Reading substitutions in an antibody against a Bacillales carrier domain

The target is a carrier domain-containing protein from Bacillales, possibly just one domain of it. Its site is a largely acidic surface of helices and loops, with a few lysines and hydrophobic side chains. The binder is an antibody Fv. All structures and binding effects here are inferred by computation, not observed.

Target sequence: MEIENKLKTIFHNMGIYIDQEDYTEELELESLQFVALIIAIEKEFMVRINDDILEVKELANFKDYVKLVESLYE

Starting binder: VH: QVQLQQSGAELVKPGASVKLSCKASGYTYTSIFIQWVKQRPGQGLEWIGEINRSSGKTNYNQKFKGKATLTVDTSSSTAYMQLSSLTSEDSAVYYCANFLISGDYWGQGTTLTVSS VL: DVVMTQTPLSLPVSLGDQASISCRSSQSLVLSNGVNYLHWYLQKPGQSPKLLIYKASNRASGVPDRFSGSGSGTDFTLKISRVEAEDLGVYFCSQDLNGKDTFGGGTKLEIK

Computed backbone of the complex, before any changes:
């Protein structure tokens, strides 16, 4: 199962629909949505997202989230 | 460990085509975006494009449209770049890479020499 | 296309010096949330490039704290507080704001 499809499902469950053409389009997430998203990602991928890497302003588009999850499997 | 292993050096004639490969290994999940970058001797880096390995969708630098064709073989975890109508300006080292949020992986590079 | 202009093209230094490298983009690289899509790479002789700084100011894993990045929008700076022999090579800035990545022309850090 691809990281991309799992992430889209997580976003879609939160009411945020990701268009294939718009991976670099800026996402506008409220603080509560962001926290819920991070928790959902950690749960889905069974990973811990390091606070040192995460600030709301570091993750601005869907492509950023894909790259983040890929990096956690180092 | 995550690795991008590129095919060996190529010596080709002007006007020919060549297909360079980049095999990914060591990923828990298949890496999604594979980037290709050109570097001529003593010159900077030029981004050629990227391919989404799950969808096959490509995104090219306009300069390389018609020159480079990116493909993937999902069964072997290998990305390919075909360069067509080769000229001496295509002589360079070509890298494949996976750019992540806070890190990156680069292949070792493939040297292409276009010579009569 | 976003044009990335680096200065200087060559930066001769003595070991232990401070070094400062500039990167200017033809378009703003900052989004409304403050994120800058500007990155710095080092390519040592005979090696592939390696990420040093991502999103303008964040050090990649294993990068010493003598490296720092700053700037926003169109003007960015990489600083090395005390140059060591292992820091020699060519430094590139890059942008990936709109999915059409571009690199600066490079700055060669070399011994005087």
């Amino acid at each position: 199962m691809e990281i991309e499809n799992k992430l889209k499902t997580i976003f879609h469950n939160m009411g945020i629909y990701i268009d294939q053409e718009d991976y670099t389009e800026e996402l506008e997430l409220e603080s509560l949505q962001f926290v819920a998203l991070i928790i959902a990602i950690e749960k889905e991928f069974m990973v811990r997202i390091n606070d040192d890497i995460l600030e709301v302003k570091e993750l601005a588009n869907f492509k950023d989230y894909v790259k983040l999850v890929e990096s956690l499997y180092e | 460990q995550v690795q991008l292993q590129q095919s060996g050096a190529e010596l080709v004639k002007p006007g020919a085509s060549v297909k360079l490969s980049c095999k990914a290994s060591g990923y828990t999940y298949t890496s999604i975006f594979i980037q290709w970058v050109k570097q001529r001797p003593g010159q900077g880096l030029e981004w050629i494009g990227e391919i989404n390995r799950s969808s096959g969708k490509t995104n090219y630098n306009q300069k390389f449209k018609g020159k480079a064709t990116l493909t993937v073989d999902t069964s072997s975890s290998t990305a390919y770049m075909q360069l067509s109508s080769l000229t001496s300006e295509d002589s360079a080292v070509y890298y494949c890479a996976n750019f992540l949020i806070s890190g990156d992986y680069w292949g070792q590079g493939t040297t292409l020499t276009v010579s009569s | 296309d976003v044009v990335m202009t680096q200065t200087p093209l060559s930066l001769p230094v003595s070991l232990g010096d401070q070094a400062s490298i500039s990167c200017r983009s033809s378009q703003s690289l900052v989004l409304s949330n403050g994120v800058n899509y500007l990155h710095w790479y080092l390519q040592k002789p005979g090696q592939s490039p390696k990420l040093l700084i991502y999103k303008a100011s964040n050090r990649a894993s294993g990068v010493p704290d003598r490296f720092s990045g700053s700037g926003s929008g169109t003007d960015f700076t990489l600083k090395i507080s005390r140059v060591e022999a292992e820091d020699l090579g060519v430094y590139f800035c890059s942008q990936d704001l709109n999915g059409k990545d571009t690199f600066g022309g490079g700055t060669k850090l070399e011994i005087k």

Numbering runs sequentially along each chain, without an antibody numbering scheme. Binder residues are marked heavy or light, and all others belong to the target. Each variant is made from, and compared with, the best design so far, initially the starting binder.

Would a variant with heavy Y29D bind better or worse than the best design so far?

Prediction: Neither, it is about the same. Heavy Y29, in CDR-H1, only grazes target Y73, and the aspartate makes no lasting contact. In this pose the ring seems to have little to lose. The substitution is not kept.

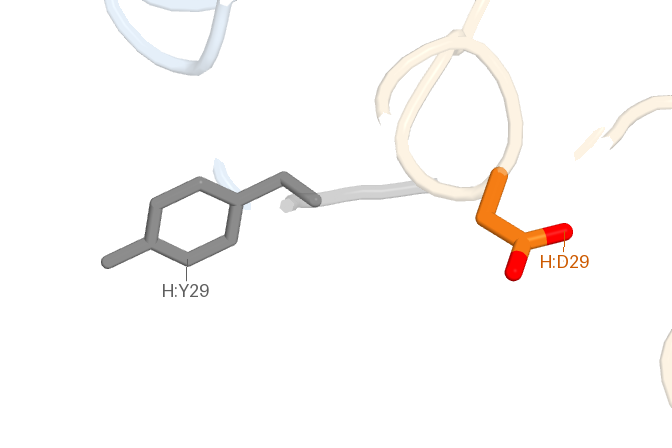
Heavy Y29D, with the old binder laid onto the new pose, shows the old side chain in gray and the new in orange, with no target residue (blue in these close-ups) near enough to draw. Only one of the repeated predictions is pictured each time, with dashes for its possible hydrogen bonds; the text goes by what most predictions agree on, which may be fewer bonds.

Do heavy S54F and heavy N98L together leave binding unchanged?

Prediction: No, binding goes down. Heavy S54, in CDR-H2, hydrogen-bonds to target E2, while heavy N98, in CDR-H3, has no steady partner. The variant cannot be placed reliably, so its contacts are unknown. Both replacements remove polar groups, but their effects cannot be separated, and neither is kept.

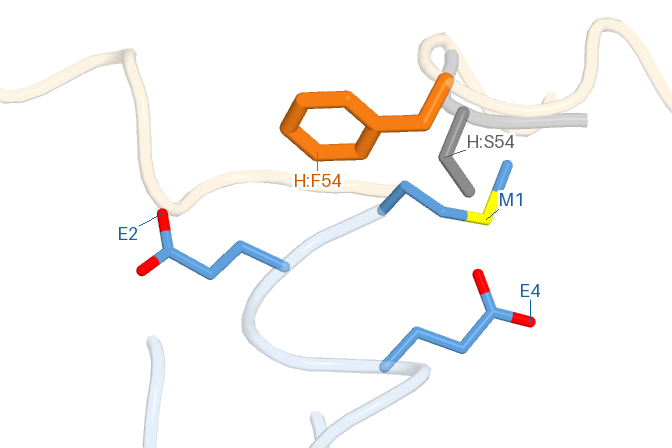
Heavy S54F is shown with target M1, E2 and E4.

What is the binding outcome of heavy F33W, heavy Y105P and light L31I?

Prediction: A reduction. Heavy F33 lies against target Y23, K63 and V66, heavy Y105 packs and hydrogen-bonds with E74, and light L31 rests on E26. No dependable pose emerges. Tryptophan might crowd its niche, or proline might bend CDR-H3, but no single cause is established. The set is discarded.

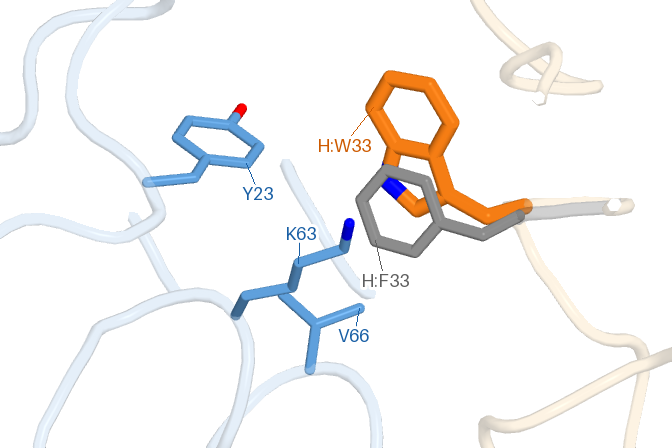
Heavy F33W is shown with target Y23, K63 and V66, the variant laid onto the earlier design's pose.

Does heavy N52H weaken or strengthen the binder's grip?

Prediction: It weakens it. Heavy N52, in CDR-H2, hydrogen-bonds to target E4, and with histidine the binding mode becomes uncertain. The larger, stiffer ring may be unable to reproduce that bond in the available space. Asparagine stays for now.

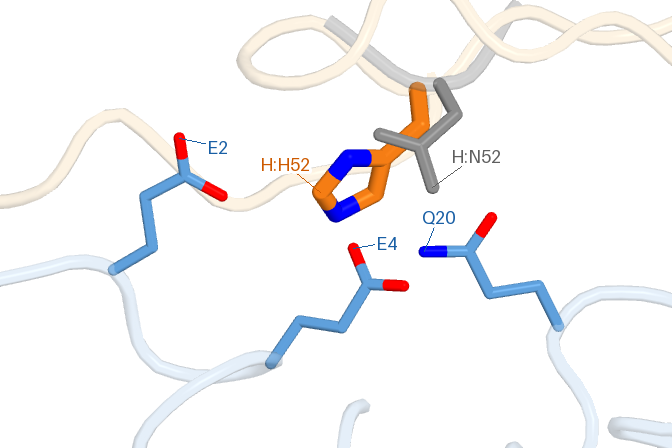
Heavy N52H is shown with target E2, E4 and Q20.

Does light N58D help, hurt or have no effect?

Prediction: It is neutral. Light N58, in CDR-L2, hydrogen-bonds to target E58, whereas the aspartate rests against V56. An acid is a poor partner for glutamate, yet the exchange appears to cost little, suggesting that this bond is dispensable. The best design so far stands.

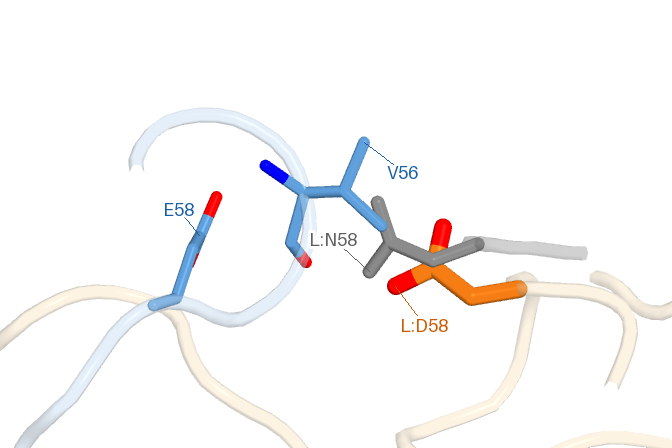
Light N58D is shown with target V56 and E58.

Would a variant with heavy I101D and light V35A bind better or worse?

Prediction: Worse; binding drops. Heavy I101, in CDR-H3, nestles among target L59, D64, K67 and L68, and light V35 covers K57, E58 and A60. The variant's position on the target is unresolved. A negative charge beside D64 could be costly, as could the lost valine packing. Neither substitution is retained.

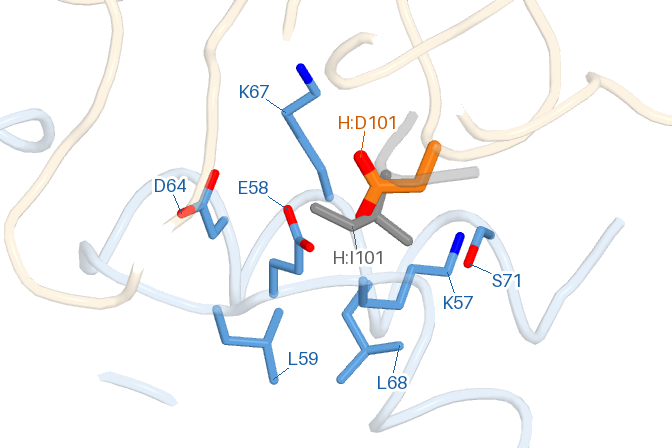
Heavy I101D is shown with target K57, E58, L59, D64, K67, L68 and S71.

Do heavy Y29W, heavy Y105D and light Y37V leave binding unchanged?

Prediction: No, it falls. Heavy Y29 skims target Y73, heavy Y105 engages E74, and light Y37, in CDR-L1, packs on A60 and D64 and hydrogen-bonds to N61 and D64. No trustworthy pose remains. Valine cannot supply those bonds, and aspartate could repel E74, so there are several possible causes. All are set aside.

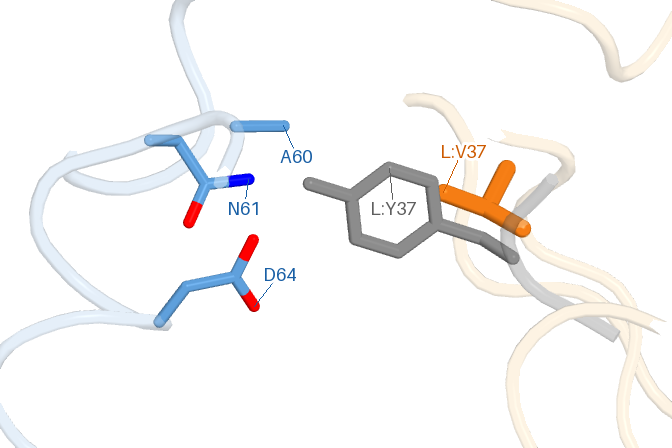
Light Y37V is shown with target A60, N61 and D64.

What does heavy N52D do to binding?

Prediction: It reduces it. The amide that hydrogen-bonds to target E4 becomes a carboxylate of similar size, and the model no longer settles on a pose. Losing a donor and adding a like charge plausibly explains the result in this background. The variant is not adopted.

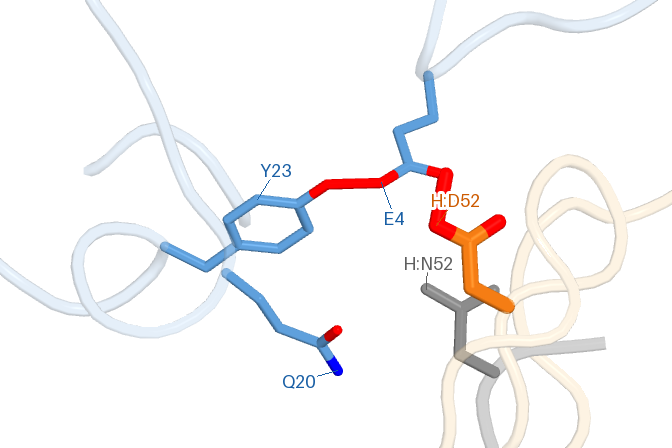
Heavy N52D is shown with target E4, Q20 and Y23.

Do heavy F99R and heavy I101V weaken or strengthen the grip?

Prediction: They weaken it. Heavy F99 just brushes target K67, while heavy I101 packs on L59, D64, K67 and L68. The new contacts cannot be read with confidence. Arginine near a lysine may be unfavorable, or valine may fit less well, and the pair is dropped.

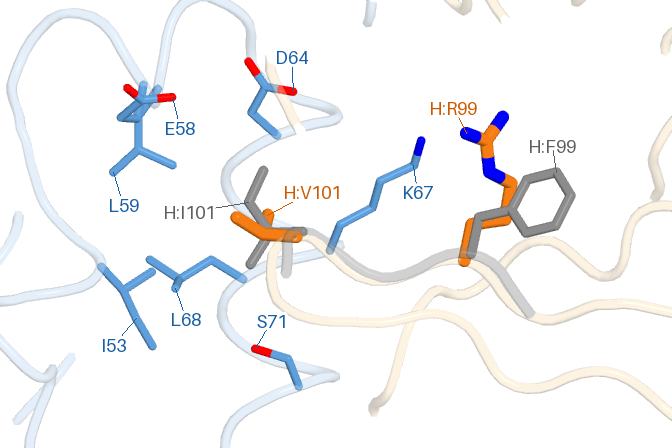
Heavy I101V and heavy F99R are shown with target I53, E58, L59, D64, K67, L68 and S71, the variant laid onto the earlier design's pose.

Do heavy T28A, heavy N98Q and heavy Y105G help, hurt or have no effect?

Prediction: They hurt. Heavy T28 leans on target Y73, heavy Y105 holds E74, and heavy N98 has no stable contact. The variant lacks a convincing pose. Trimming side chains at both Y73 and E74 may loosen that end of the interface, though the glutamine could also matter. None is carried forward.

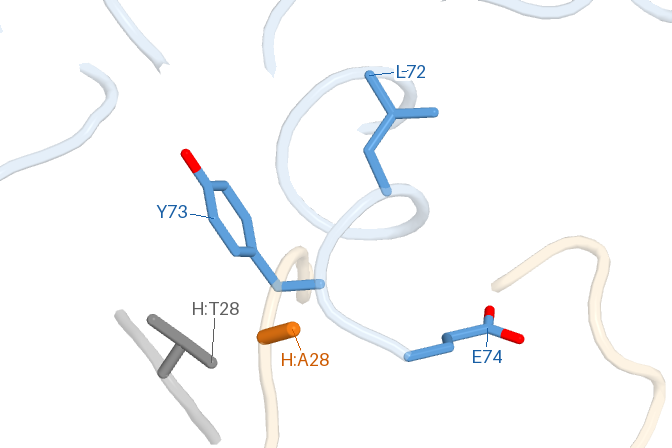
Heavy T28A is shown with target L72, Y73 and E74, the variant laid onto the earlier design's pose.

Would heavy L100H, light L31F and light Y37H make a better or worse binder?

Prediction: A worse one. Heavy L100 sits against target E70 and S71, light L31 against E26, and light Y37 bonds to N61 and D64. The resulting complex is too uncertain to interpret. Rings may fit the leucine sites poorly, or histidine may fall short of the tyrosine's partners. The starting binder stays.

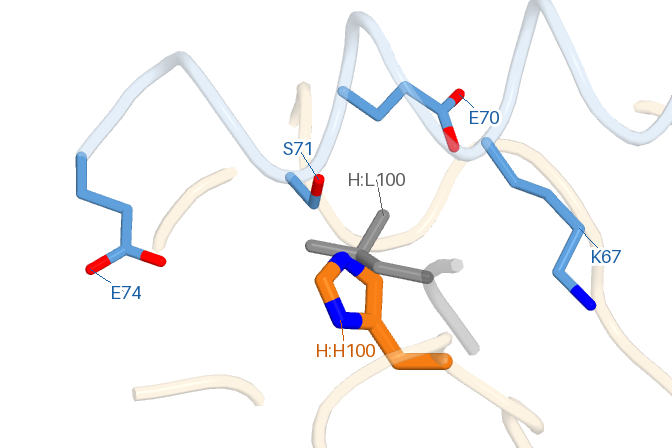
Heavy L100H is shown with target K67, E70, S71 and E74.

Do heavy S54V, heavy Y105I and light L97F leave binding unchanged?

Prediction: Yes, essentially unchanged. Heavy V54 packs on target E2 in place of serine's hydrogen bond. Heavy I105 gives up tyrosine's bond and keeps only a faint touch on E74, while light F97 grazes T24, where leucine had no steady partner. Heavy K57 gains a hydrogen bond to the backbone of Q20. The lost bonds seem replaceable, which cautions against blaming them alone for earlier declines. The set is not kept.

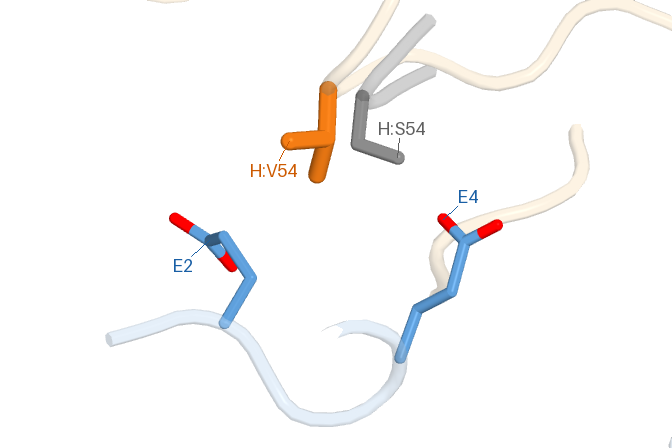
Heavy S54V is shown with target E2 and E4.

What is the binding outcome of heavy I32V, heavy N52D and light Y37R?

Prediction: A large improvement. Light R37 replaces tyrosine's packing and hydrogen bonds with a salt bridge to target D64, a natural pairing on this acidic surface. Heavy V32 leaves I3 and E4 for V66, keeping both its packing and its backbone hydrogen bond with E70. Heavy D52 loses the bond to E4 and puts a like charge beside it.

Elsewhere, heavy Y27 now packs on E74 and heavy N98 hydrogen-bonds to E70. Light K55 loses its bridge to D64, light V35 its contact with A60, and light N58 its bond to E58. Since heavy N52D was predicted to hurt alone, its companions probably outweigh or accommodate it, though neither can be credited individually. All three enter the new best design so far.

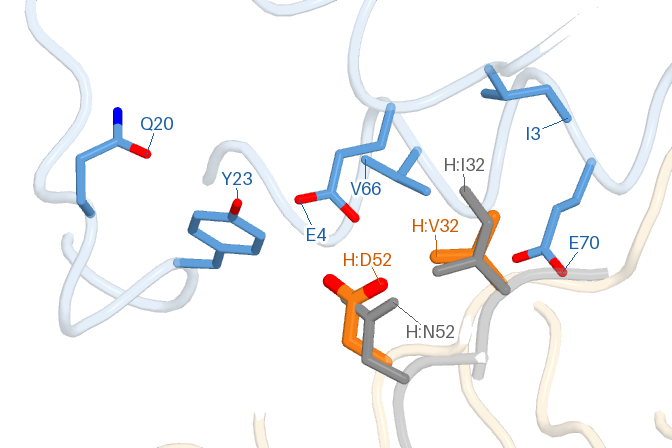
Heavy I32V and heavy N52D are shown with target I3, E4, Q20, Y23, V66 and E70.

Do heavy S31A and heavy F99W weaken or strengthen the grip?

Prediction: They strengthen it. Before and after, heavy position 31 only brushes target E70 and heavy position 99 only brushes K67, so the contacts do not explain the gain. Better support of the loops is one possibility. Both substitutions are carried forward.

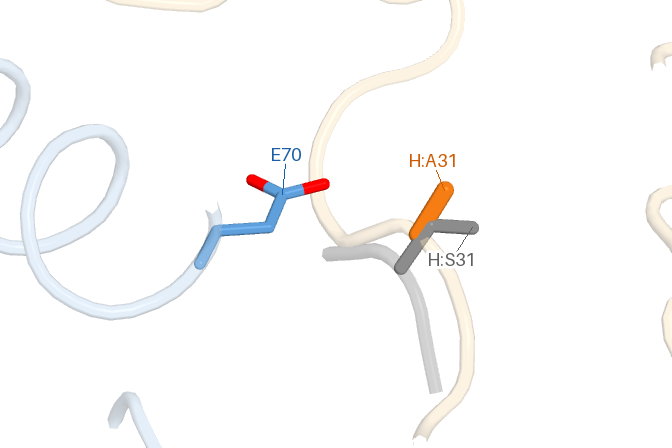
Heavy S31A is shown with target E70.

Do heavy T28L, heavy S54Y and light N33I help, hurt or have no effect?

Prediction: They are neutral. Heavy L28 loses threonine's packing and hydrogen bond with target Y73, and heavy position 54 shifts from E4 to E2. Light I33 packs on E58 and A60, where asparagine bonded to the backbone of target K57. Heavy T30 picks up Y73, and heavy Y105 hydrogen-bonds to E74. Gains and losses appear to balance, and the set is left behind.

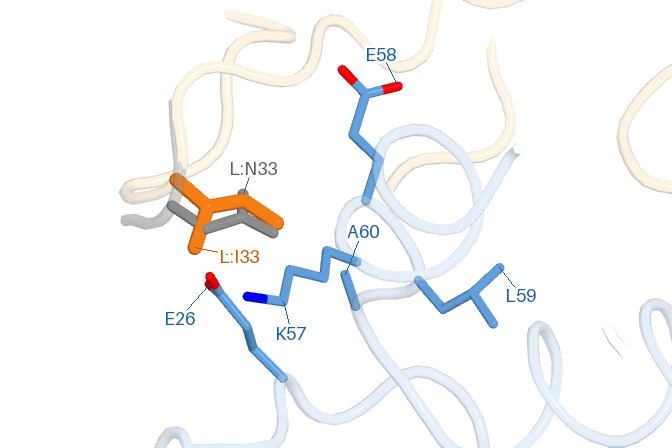
Light N33I is shown with target E26, K57, E58, L59 and A60.

Would a variant with heavy I101N bind better or worse?

Prediction: Better; binding improves. By now heavy I101 packs only on target D64 and K67. Asparagine keeps the K67 contact and hydrogen-bonds to the backbone of D64. A neutral amide plausibly suits this spot by offering a donor without the charge of the aspartate tried earlier. The substitution is kept.

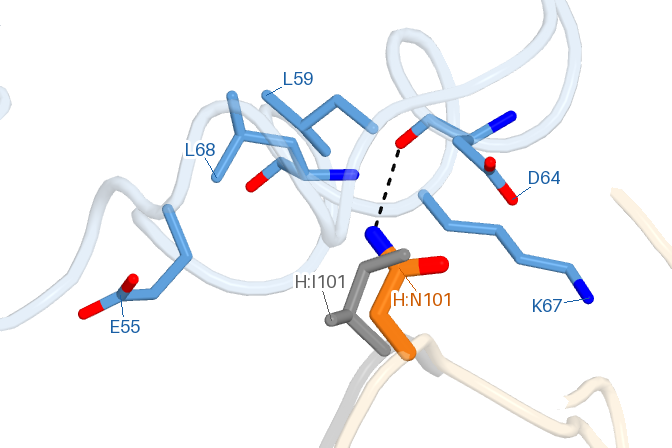
Heavy I101N is shown with target E55, L59, D64, K67 and L68.

Do heavy Y29N and heavy L100I leave binding unchanged?

Prediction: No, it drops sharply. Heavy Y29 now packs on target M1, I3 and Y73, with a backbone hydrogen bond to E74, whereas asparagine hardly reaches M1 and I3. Heavy T28 also loses its hold on Y73 and E74. New contacts from heavy T30 to Y73, heavy S54 to M1 and light D96 to K67 do not compensate. Heavy I100 still packs on E70 and S71, so the tyrosine's removal is the likelier cause, though it is not isolated. The ring seemed expendable in the starting pose, where it made little contact. Neither substitution is kept.

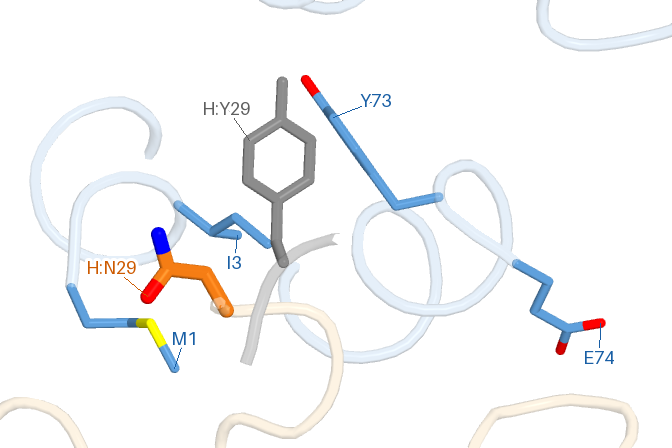
Heavy Y29N is shown with target M1, I3, Y73 and E74.

The best design overall carries heavy S31A, I32V, N52D, F99W and I101N with light Y37R. It has a confidently modelled interface and is predicted to bind far better than the starting binder.

Final binder: VH: QVQLQQSGAELVKPGASVKLSCKASGYTYTAVFIQWVKQRPGQGLEWIGEIDRSSGKTNYNQKFKGKATLTVDTSSSTAYMQLSSLTSEDSAVYYCANWLNSGDYWGQGTTLTVSS VL: DVVMTQTPLSLPVSLGDQASISCRSSQSLVLSNGVNRLHWYLQKPGQSPKLLIYKASNRASGVPDRFSGSGSGTDFTLKISRVEAEDLGVYFCSQDLNGKDTFGGGTKLEIK

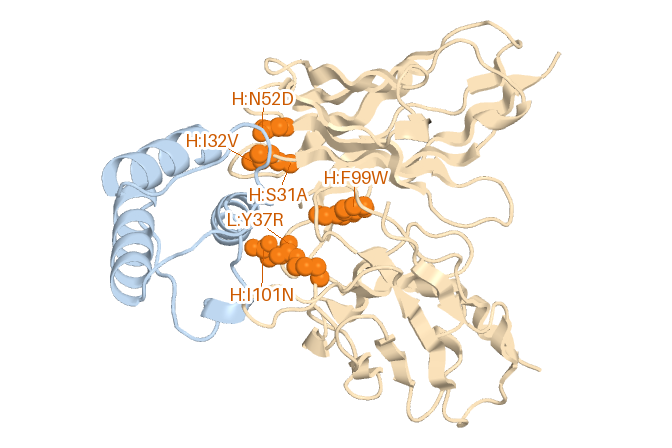
The whole final complex is shown with the target pale blue, the binder pale orange and the side chains that differ from the start as orange spheres.

The predictions favor a binder that meets the target's helix from K63 to S71 with both charge and packing. Around D64, they favor a cation at light 37 and a neutral amide at heavy 101, the only gain traced to a single substitution. Heavy E50 pairs with K63, and the aromatic heavy F33 covers Y23, K63, V66 and K67. Compact hydrophobic side chains at heavy 32 and 100 rest on E70, which also hydrogen-bonds to heavy N98. CDR-H1 holds the target's two ends, with the ring of heavy Y29 against M1, I3 and Y73, while light L31 and S32 hold E26. Heavy A31 and W99 are favored as a pair, for reasons the contacts leave unclear.

Heavy 54 and light 58 appear more tolerant. The predictions argue against histidine or aspartate at heavy 52 as a lone change and, less certainly, against an acid at heavy 101, shorter side chains at light 37, or removing the heavy Y29 ring once it is engaged.